Student: The target is the DksA C4-type domain-containing protein from Patescibacteria bacterium, and the binder is a nanobody. What are the sequences?

Tutor: Both are numbered sequentially along the chain shown.
Target: MPEIIVDLPPSFKAPEVDAVLDKIFGRSRTKSIKDATCIKCEDTDLSFKDELSVIEYSISGLCQTCQDDLFGDE
Starting nanobody: DVQLVESGGGLVNPGGSLRLSCAASGRTVSKYLMGWFRQAPGKEREFVVAITSDGITYDAVSLEGRFTISRDNAKNTVYLQINSLRPEDTAVYYCASLRGFLGLFQKNPDAADYWGQGTLVTVSS

Predicted structure:
């Protein structure tokens, strides 16, 4: 799939989001999403349980497993 | 139900330090994304610092590392340590439990986010 995110919410600028995630994970958000990999674990098998999880990946680059681990999803 | 109660705000001198507390009930702080935000008069609420369930912390770059988040899992409490206080740090500080980076960057009403009522920090000029 091509890039999923073009614009970010009005509350944050794209450079700010990229800086936060680069600081946390040491990887580029946009490159991870472009390469269809997880920003945290680098897994390329990107299956998601629901639409909200897909949207989260398009923002953070986190795969389903990492989302569950980091955010305590029920 | 989830409740977040902030405390520890007050009047402080420039250059001072302050520790805010966020006591949580209805949710275990070590299992969720927990964060601190602030809102100065006439400004939009802004992100300060957060800690993920596995203990990764991150802060807003513009705050120059003066804000540190920690937690005490036995007390189910999250803390904000504010150092080298400046007049521009005057704000109401909010504790939050968020549903990931989506909730942080876009406040989605359907994303089950929980907020405290805030605690006021005033830094004298």
């Amino acid at each position: 799939m091509p890039e999923i995110i073009v614009d970010l919410p009005p509350s944050f600028k794209a450079p700010e989001v990229d800086a936060v995630l680069d600081k946390i994970f040491g990887r580029s958000r946009t490159k991870s999403i472009k390469d269809a990999t997880c920003i945290k674990c680098e897994d390329t098998d990107l299956s998601f349980k629901d639409e909200l999880s897909v949207i989260e990946y398009s923002i953070s680059g986190l795969c389903q497993t990492c989302q569950d681990d980091l955010f305590g999803d029920e | 139900d989830v409740q977040l109660v902030e405390s520890g705000g007050g009047l402080v001198n420039p250059g001072g330090s302050l520790r805010l507390s966020c006591a949580a009930s209805g949710r275990t702080v070590s299992k969720y994304l927990m964060g601190w935000f602030r809102q100065a008069p006439g400004k939009e609420r802004e992100f300060v610092v957060a800690i993920t369930s596995d203990g990764i912390t991150y802060d807003a770059v513009s705050l120059e590392g003066r804000f540190t988040i920690s937690r005490d899992n036995a007390k189910n409490t999250v803390y904000l340590q504010i150092n080298s206080l400046r007049p521009e740090d005057t704000a109401v500080y909010y504790c939050a439990s968020l549903r990931g980076f989506l909730g942080l960057f876009q406040k989605n009403p359907d994303a089950a986010d929980y907020w405290g009522q805030g605690t006021l920090v005033t830094v004298s000029s």
Everything said here about structure and binding is a structure prediction model's reasonable guess; none of it has been measured.

Student: First variant: D54R in CDR2 with G100P in CDR3. Keep or toss, binding-wise?

Tutor: Toss; binding is predicted to worsen, so the start remains the parent. In the parent, D54 forms a salt bridge with the target's K40, while G100 only grazes E56 and F71. The model cannot place the variant reliably, so its new contacts are unknown. Arginine would put positive charge near a lysine, which probably hurts, but the proline may contribute too.

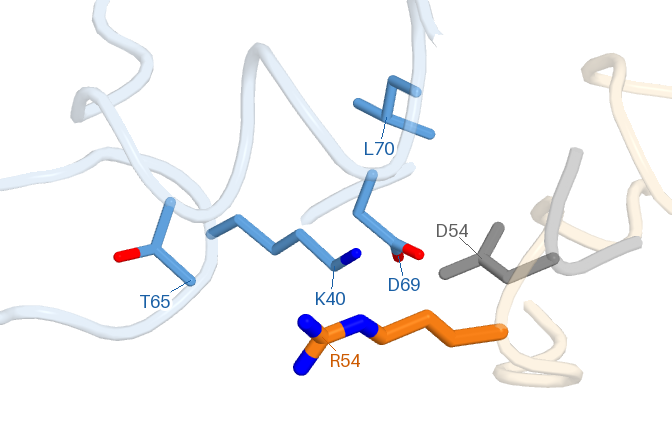
Close-up of D54R, with the old side chain gray, the new one orange and target residues K40, T65, D69 and L70 blue. Dashes in these pictures mark polar contacts in a single prediction; a bond that most other predictions lack is treated as absent in the text.

Student: Can you tell me whether Y58F, in CDR2, improves or worsens binding to the target?

Tutor: It improves it, by prediction, and Y58F is carried forward into the parent. Both side chains rest against the target's V20 and I24. Those neighbors are greasy, so losing tyrosine's polar hydroxyl plausibly suits them.

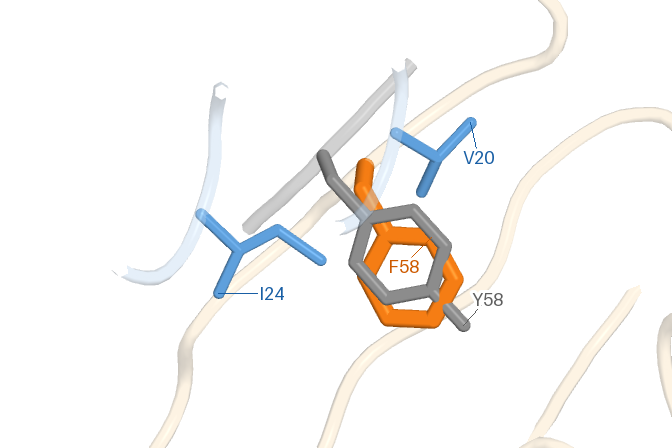
Close-up of Y58F beside target residues V20 and I24.

Student: Rank F105M, in CDR3, against the parent: which binds the target more strongly?

Tutor: Neither; they are predicted to be equivalent, and the parent stays. F105 lies against the target's V17 and V20; M105 keeps V17 and trades V20 for I59. One hydrophobic side chain replaces another on a hydrophobic patch, which may be why little changes. The D54–K40 salt bridge, missing from the parent's current model, also reappears, without a visible payoff.

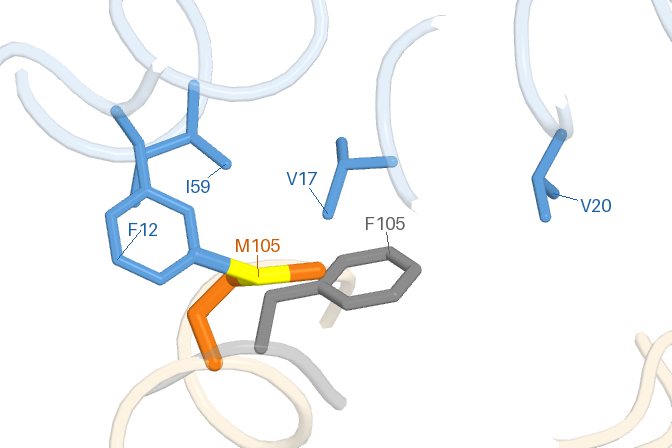
Close-up of F105M with target residues F12, V17, V20 and I59.

Student: Next, T52L in CDR2 with F101Y and L102V in CDR3. Keep or toss?

Tutor: Toss; the modelled binding worsens. In the parent, F101 sits among the target's L21, I24, S60, L62 and F71, L102 touches I55, and both use their backbones to hydrogen-bond E56. T52 merely brushes L70. The variant has no dependable predicted placement. A hydroxyl on residue 101 could be unwelcome in that mostly greasy pocket, but three mutations came together, so blame can't be assigned.

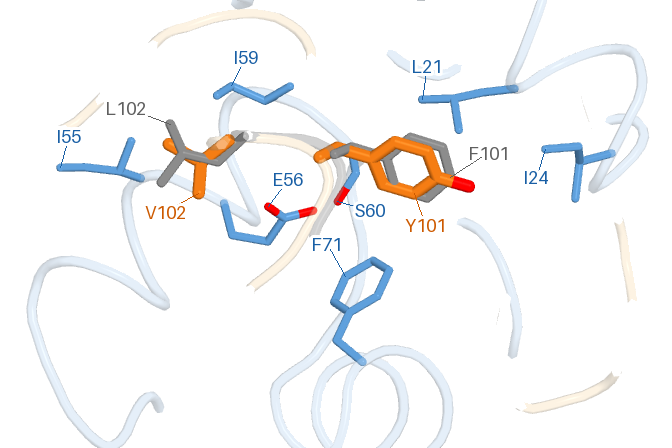
Close-up of F101Y and L102V with target residues L21, I24, I55, E56, I59, S60 and F71.

Student: Does Y32E in CDR1, combined with D54N in CDR2, improve or worsen binding?

Tutor: Neither; the prediction looks neutral, and the parent stays. Y32 leans on the target's G72 and E74 and its side chain hydrogen-bonds E74's backbone. E32 loses all that and only grazes F71, perhaps because its negative charge is a poor match for E74. N54, like D54 in this parent, has only slight contact near L70. A new salt bridge from the binder's R99 to the target's D50 may offset the loss.

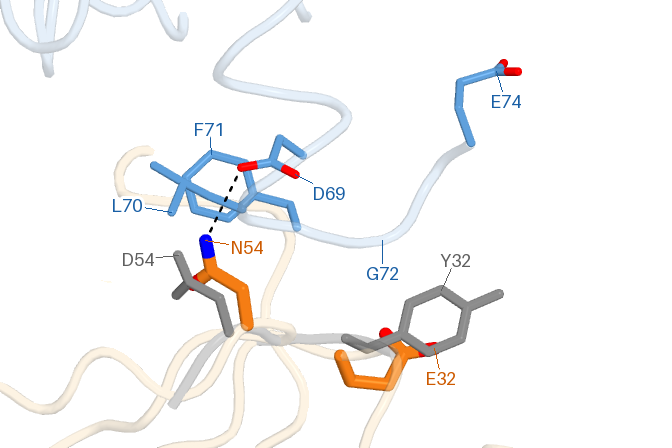
Close-up of Y32E and D54N with target residues D69, L70, F71, G72 and E74.

Student: Rank the variant with F58T in CDR2 and G100Y and F101E in CDR3 against the parent.

Tutor: The parent is predicted to bind more strongly. It has F58 against V20 and I24, and F101 buried among L21, I24, S60, L62 and F71, while G100 has only marginal contact. The variant's pose can't be trusted. Putting a charged glutamate where F101 meets greasy residues is a likely problem, though the other two mutations could share the blame.

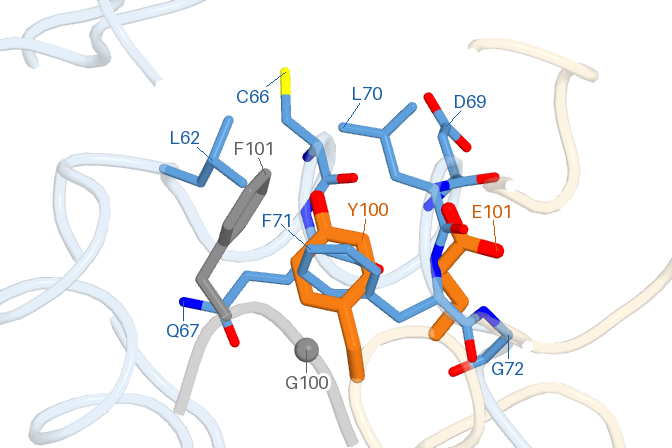
Close-up of F101E and G100Y, laid onto the earlier design's pose, with target residues L62, C66, Q67, D69, L70, F71 and G72.

Student: F58K in CDR2 plus Q106M in CDR3: keep or toss?

Tutor: Toss; binding is expected to worsen. F58 covers the target's V20 and I24, whereas Q106 hardly meets I59. No reliable placement comes back for the variant. Lysine brings charge to a hydrophobic spot, with the target's own K23 nearby, so it is the likelier culprit, but the pair was not separated.

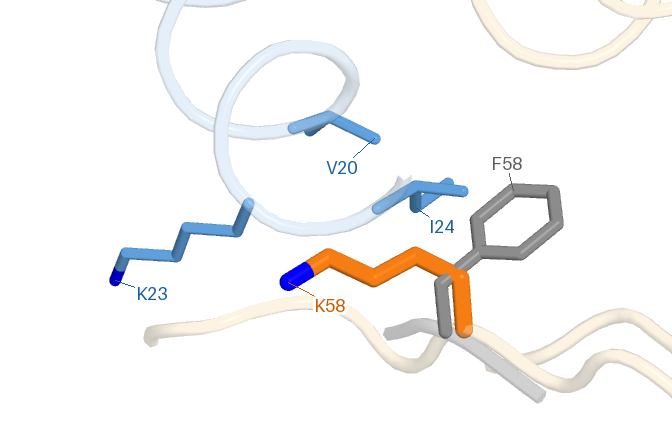
Close-up of F58K with target residues V20, K23 and I24.

Student: Would S53R, in CDR2, improve or worsen binding?

Tutor: Neither; it is predicted to be neutral, and the parent stays. S53's side chain hydrogen-bonds the backbones of the target's D69 and L70, and its own backbone pairs with L70's. R53 keeps the backbone pairing, reaches D68's backbone instead, and lies along L70 and G72. The contacts gained and lost may roughly cancel.

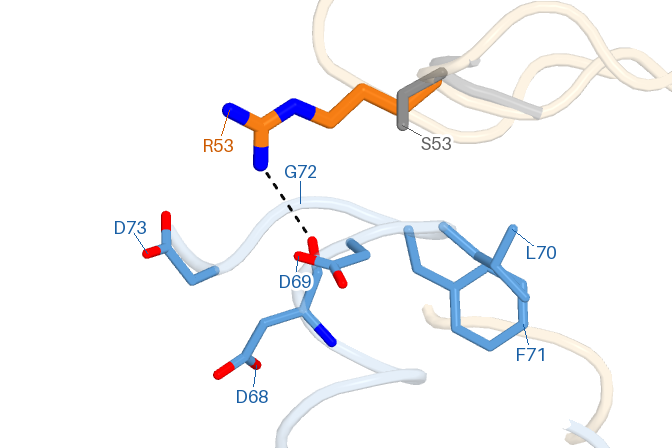
Close-up of S53R with target residues D68, D69, L70, F71, G72 and D73.

Student: Rank F101H, in CDR3, against the parent.

Tutor: The parent is predicted to bind far more strongly. This is a single mutation, so the large loss belongs to residue 101. F101 fills a pocket formed by the target's L21, I24, S60, L62 and F71, and histidine, though aromatic, is smaller and more polar, which probably suits that pocket badly. The variant's own contacts can't be read with confidence.

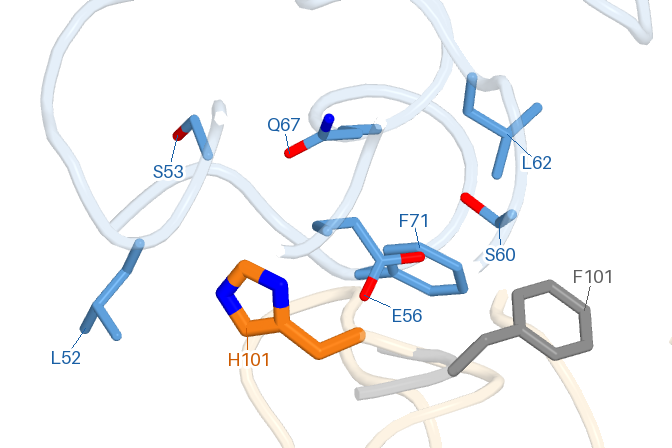
Close-up of F101H, laid onto the earlier design's pose, with target residues L52, S53, E56, S60, L62, Q67 and F71.

Student: Y32H, in CDR1: keep or toss?

Tutor: Keep; binding is predicted to improve, and H32 joins the parent. Y32 touches G72 and E74 and hydrogen-bonds E74's backbone. H32 gives up G72 but stays against E74 and hydrogen-bonds its side chain. Histidine can carry positive charge, which plausibly suits an acidic neighbor.

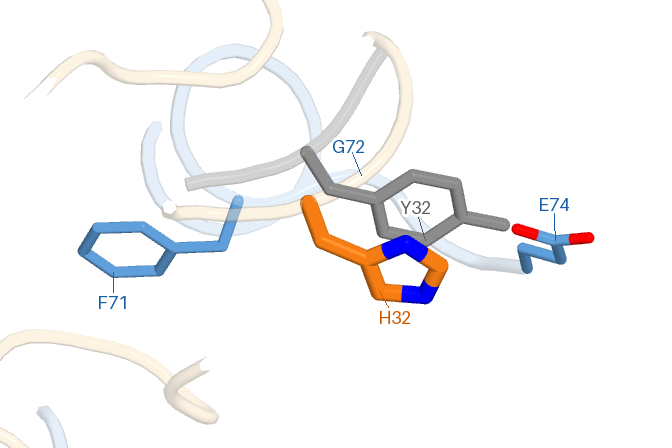
Close-up of Y32H with target residues F71, G72 and E74.

Student: Do L102M and K107R, both in CDR3, improve or worsen binding?

Tutor: They improve it, by prediction, and both are carried forward. L102 contacts the target's E56 and I59; M102 contacts L52, I55 and E56, and the backbone hydrogen bond to E56 survives. K107 only skims P9, and R107 has no lasting contact. Methionine's longer, flexible side chain may fit this patch better, though the pair wasn't tested apart.

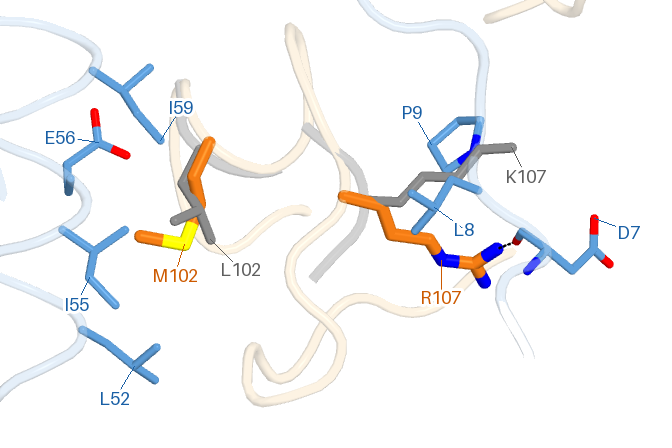
Close-up of L102M and K107R with target residues D7, L8, P9, L52, I55, E56 and I59.

Student: Rank M102T with F105Y, both in CDR3, against the parent.

Tutor: The parent is predicted to bind more strongly. T102 adds a side-chain hydrogen bond to E56 but loses M102's contact with L52 and I55. Y105 keeps F105's hold on V17 and adds K13. S53 also regains hydrogen bonds to the backbones of D69 and L70. Lost greasy contact at 102 is a reasonable suspect, but this pair alone can't prove it.

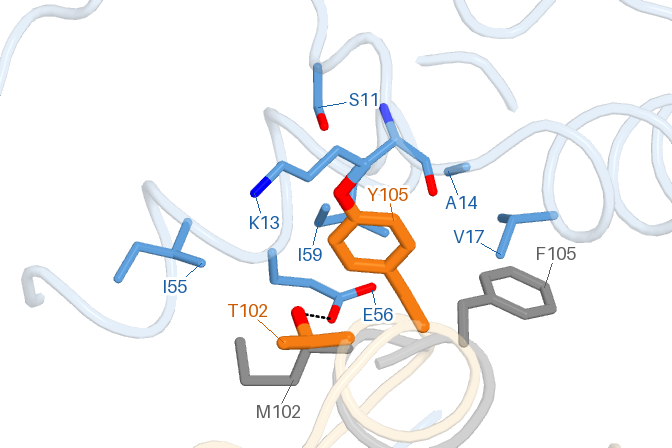
Close-up of F105Y and M102T with target residues S11, K13, A14, V17, I55, E56 and I59.

Student: F101L with F105Y, again in CDR3: keep or toss?

Tutor: Toss; the computed binding worsens. L101 keeps its backbone hydrogen bond to E56 but touches only S60 and F71, losing L21, I24 and L62. Y105 swaps V17 for A14 and I59. The D54–K40 salt bridge and R99's hydrogen bond to Q67 vanish too, outweighing small gains elsewhere, it seems. Leucine is smaller than phenylalanine and may underfill the pocket, though F105Y came along.

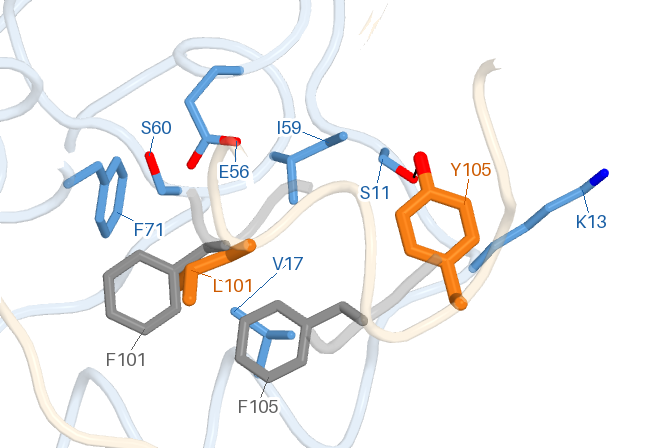
Close-up of F101L and F105Y with target residues S11, K13, V17, E56, I59, S60 and F71.

Student: Does L33V, in CDR1, improve or worsen binding?

Tutor: It worsens it, according to the prediction. Both side chains rest on the target's F71, but valine is smaller and probably covers it less well. S53 gains hydrogen bonds to the backbones of D69, L70 and G72, yet the D54–K40 salt bridge and the R99–Q67 hydrogen bond disappear.

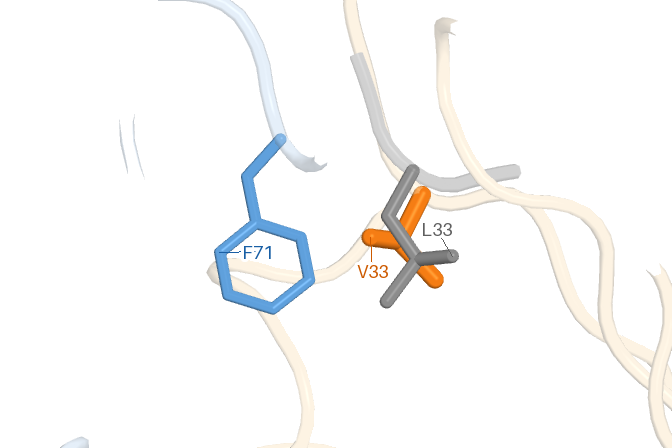
Close-up of L33V with target residue F71.

Student: Rank H32S in CDR1, with M102T and F105Y in CDR3, against the parent.

Tutor: The parent is predicted to bind more strongly. S32 abandons E74 and just grazes F71, perhaps because serine is too short. T102 again trades L52 and I55 for a side-chain hydrogen bond to E56, while Y105 touches A14, V17 and I59. With three mutations together, their costs can't be divided.

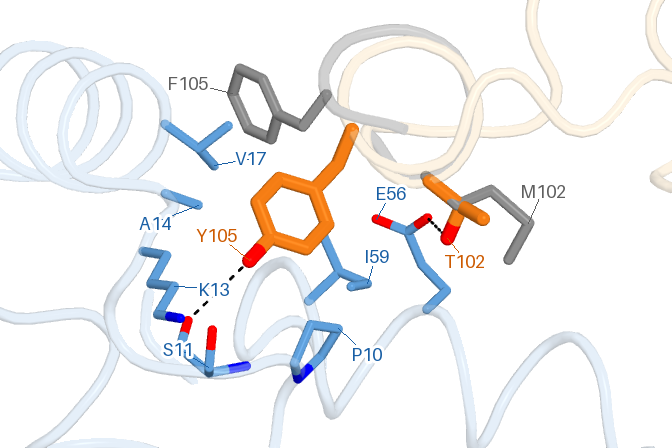
Close-up of F105Y and M102T with target residues P10, S11, K13, A14, V17, E56 and I59.

Student: S53A in CDR2, with L104I and F105Y in CDR3: keep or toss?

Tutor: Keep; binding is predicted to improve, and all three enter the parent. A53 retains the backbone pairing with L70 and now touches it as well. Residue 104 has no lasting target contact either way. Y105 stays on V17 and adds E16, where its polar hydroxyl may be tolerated. A salt bridge from the binder's D59 to the target's K23 is lost. Which mutation helps is unresolved, but F105Y clearly needn't prevent a gain.

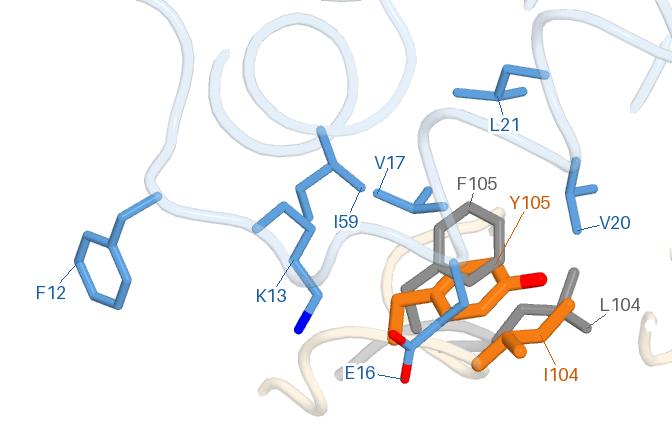
Close-up of F105Y and L104I with target residues F12, K13, E16, V17, V20, L21 and I59.

Student: Would T52W, in CDR2, improve or worsen binding?

Tutor: It worsens it, with a large predicted drop. W52 touches I24 and F25 as well as T52's partner L70, so more contact isn't automatically better. F101 loses I24 and L62, and the D54–K40 salt bridge goes. The bulky tryptophan probably crowds its neighbors.

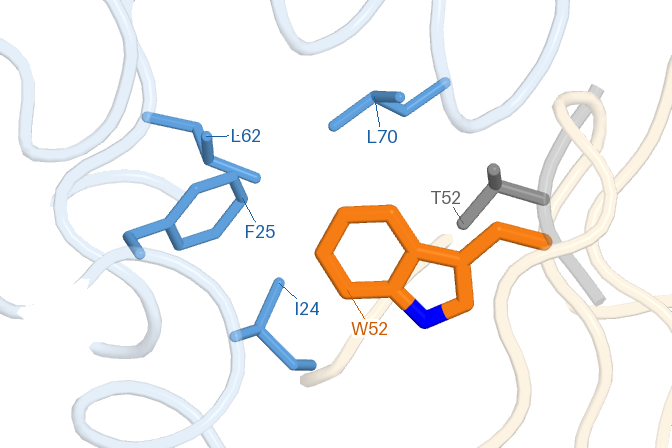
Close-up of T52W with target residues I24, F25, L62 and L70.

Student: Rank F101L with M102T, both in CDR3, against the parent.

Tutor: The parent is predicted to bind more strongly. L101 keeps L21, S60 and F71 but loses I24 and L62; T102 keeps I55 and E56 and swaps L52 for I59. Both backbone hydrogen bonds to E56 remain, so those alone don't secure the ranking. Smaller side chains probably fill the site less well, though the two aren't separated.

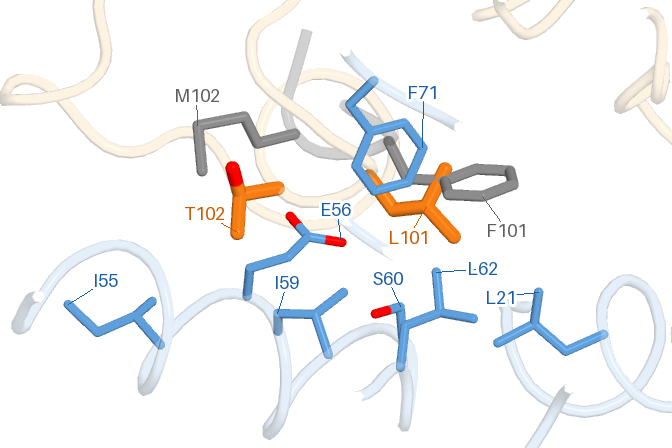
Close-up of F101L and M102T with target residues L21, I55, E56, I59, S60, L62 and F71.

Student: So which design finishes best?

Tutor: The parent carrying Y58F, Y32H, L102M, K107R, S53A, L104I and F105Y. It is predicted to bind far better than the start, with moderate confidence in the modelled interface.
Final nanobody: DVQLVESGGGLVNPGGSLRLSCAASGRTVSKHLMGWFRQAPGKEREFVVAITADGITFDAVSLEGRFTISRDNAKNTVYLQINSLRPEDTAVYYCASLRGFMGIYQRNPDAADYWGQGTLVTVSS

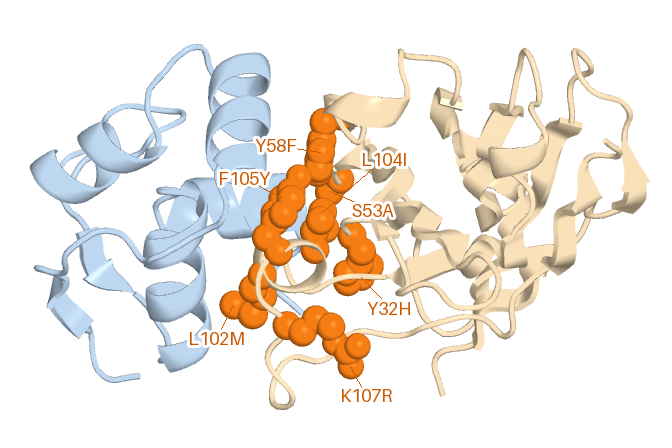
The whole final complex, target pale blue and binder pale orange, with side chains that differ from the start as orange spheres.

Student: What does this target want from a binder?

Tutor: Above all, the predictions favor phenylalanine at 101, filling the pocket around L21, I24, L62 and F71. Histidine there costs a lot by itself, and every set containing tyrosine, glutamate or leucine loses.

Position 58 favors a greasy aromatic against V20 and I24: phenylalanine beats tyrosine, and the sets with threonine or lysine lose. Position 33 favors leucine over the smaller valine on F71. At 102, methionine arrives in a winning pair, while every set with threonine loses, so a long hydrophobic side chain looks preferable to a short one.

Around the edge, histidine at 32 suits E74. Position 52 should stay small beside L70, since tryptophan is costly. Position 53 is tolerant: arginine is neutral, and alanine sits in a winning set. Position 105 accepts phenylalanine, methionine or tyrosine near V17. An acid at 54 can pair with K40, but that bridge comes and goes between models, and asparagine appears in a neutral pair, so its value is uncertain.

Avoid polar or charged groups in the greasy pocket, undersized replacements at 33 and probably 101 and 102, and bulk at 52. Whether any of these designs really binds remains unknown.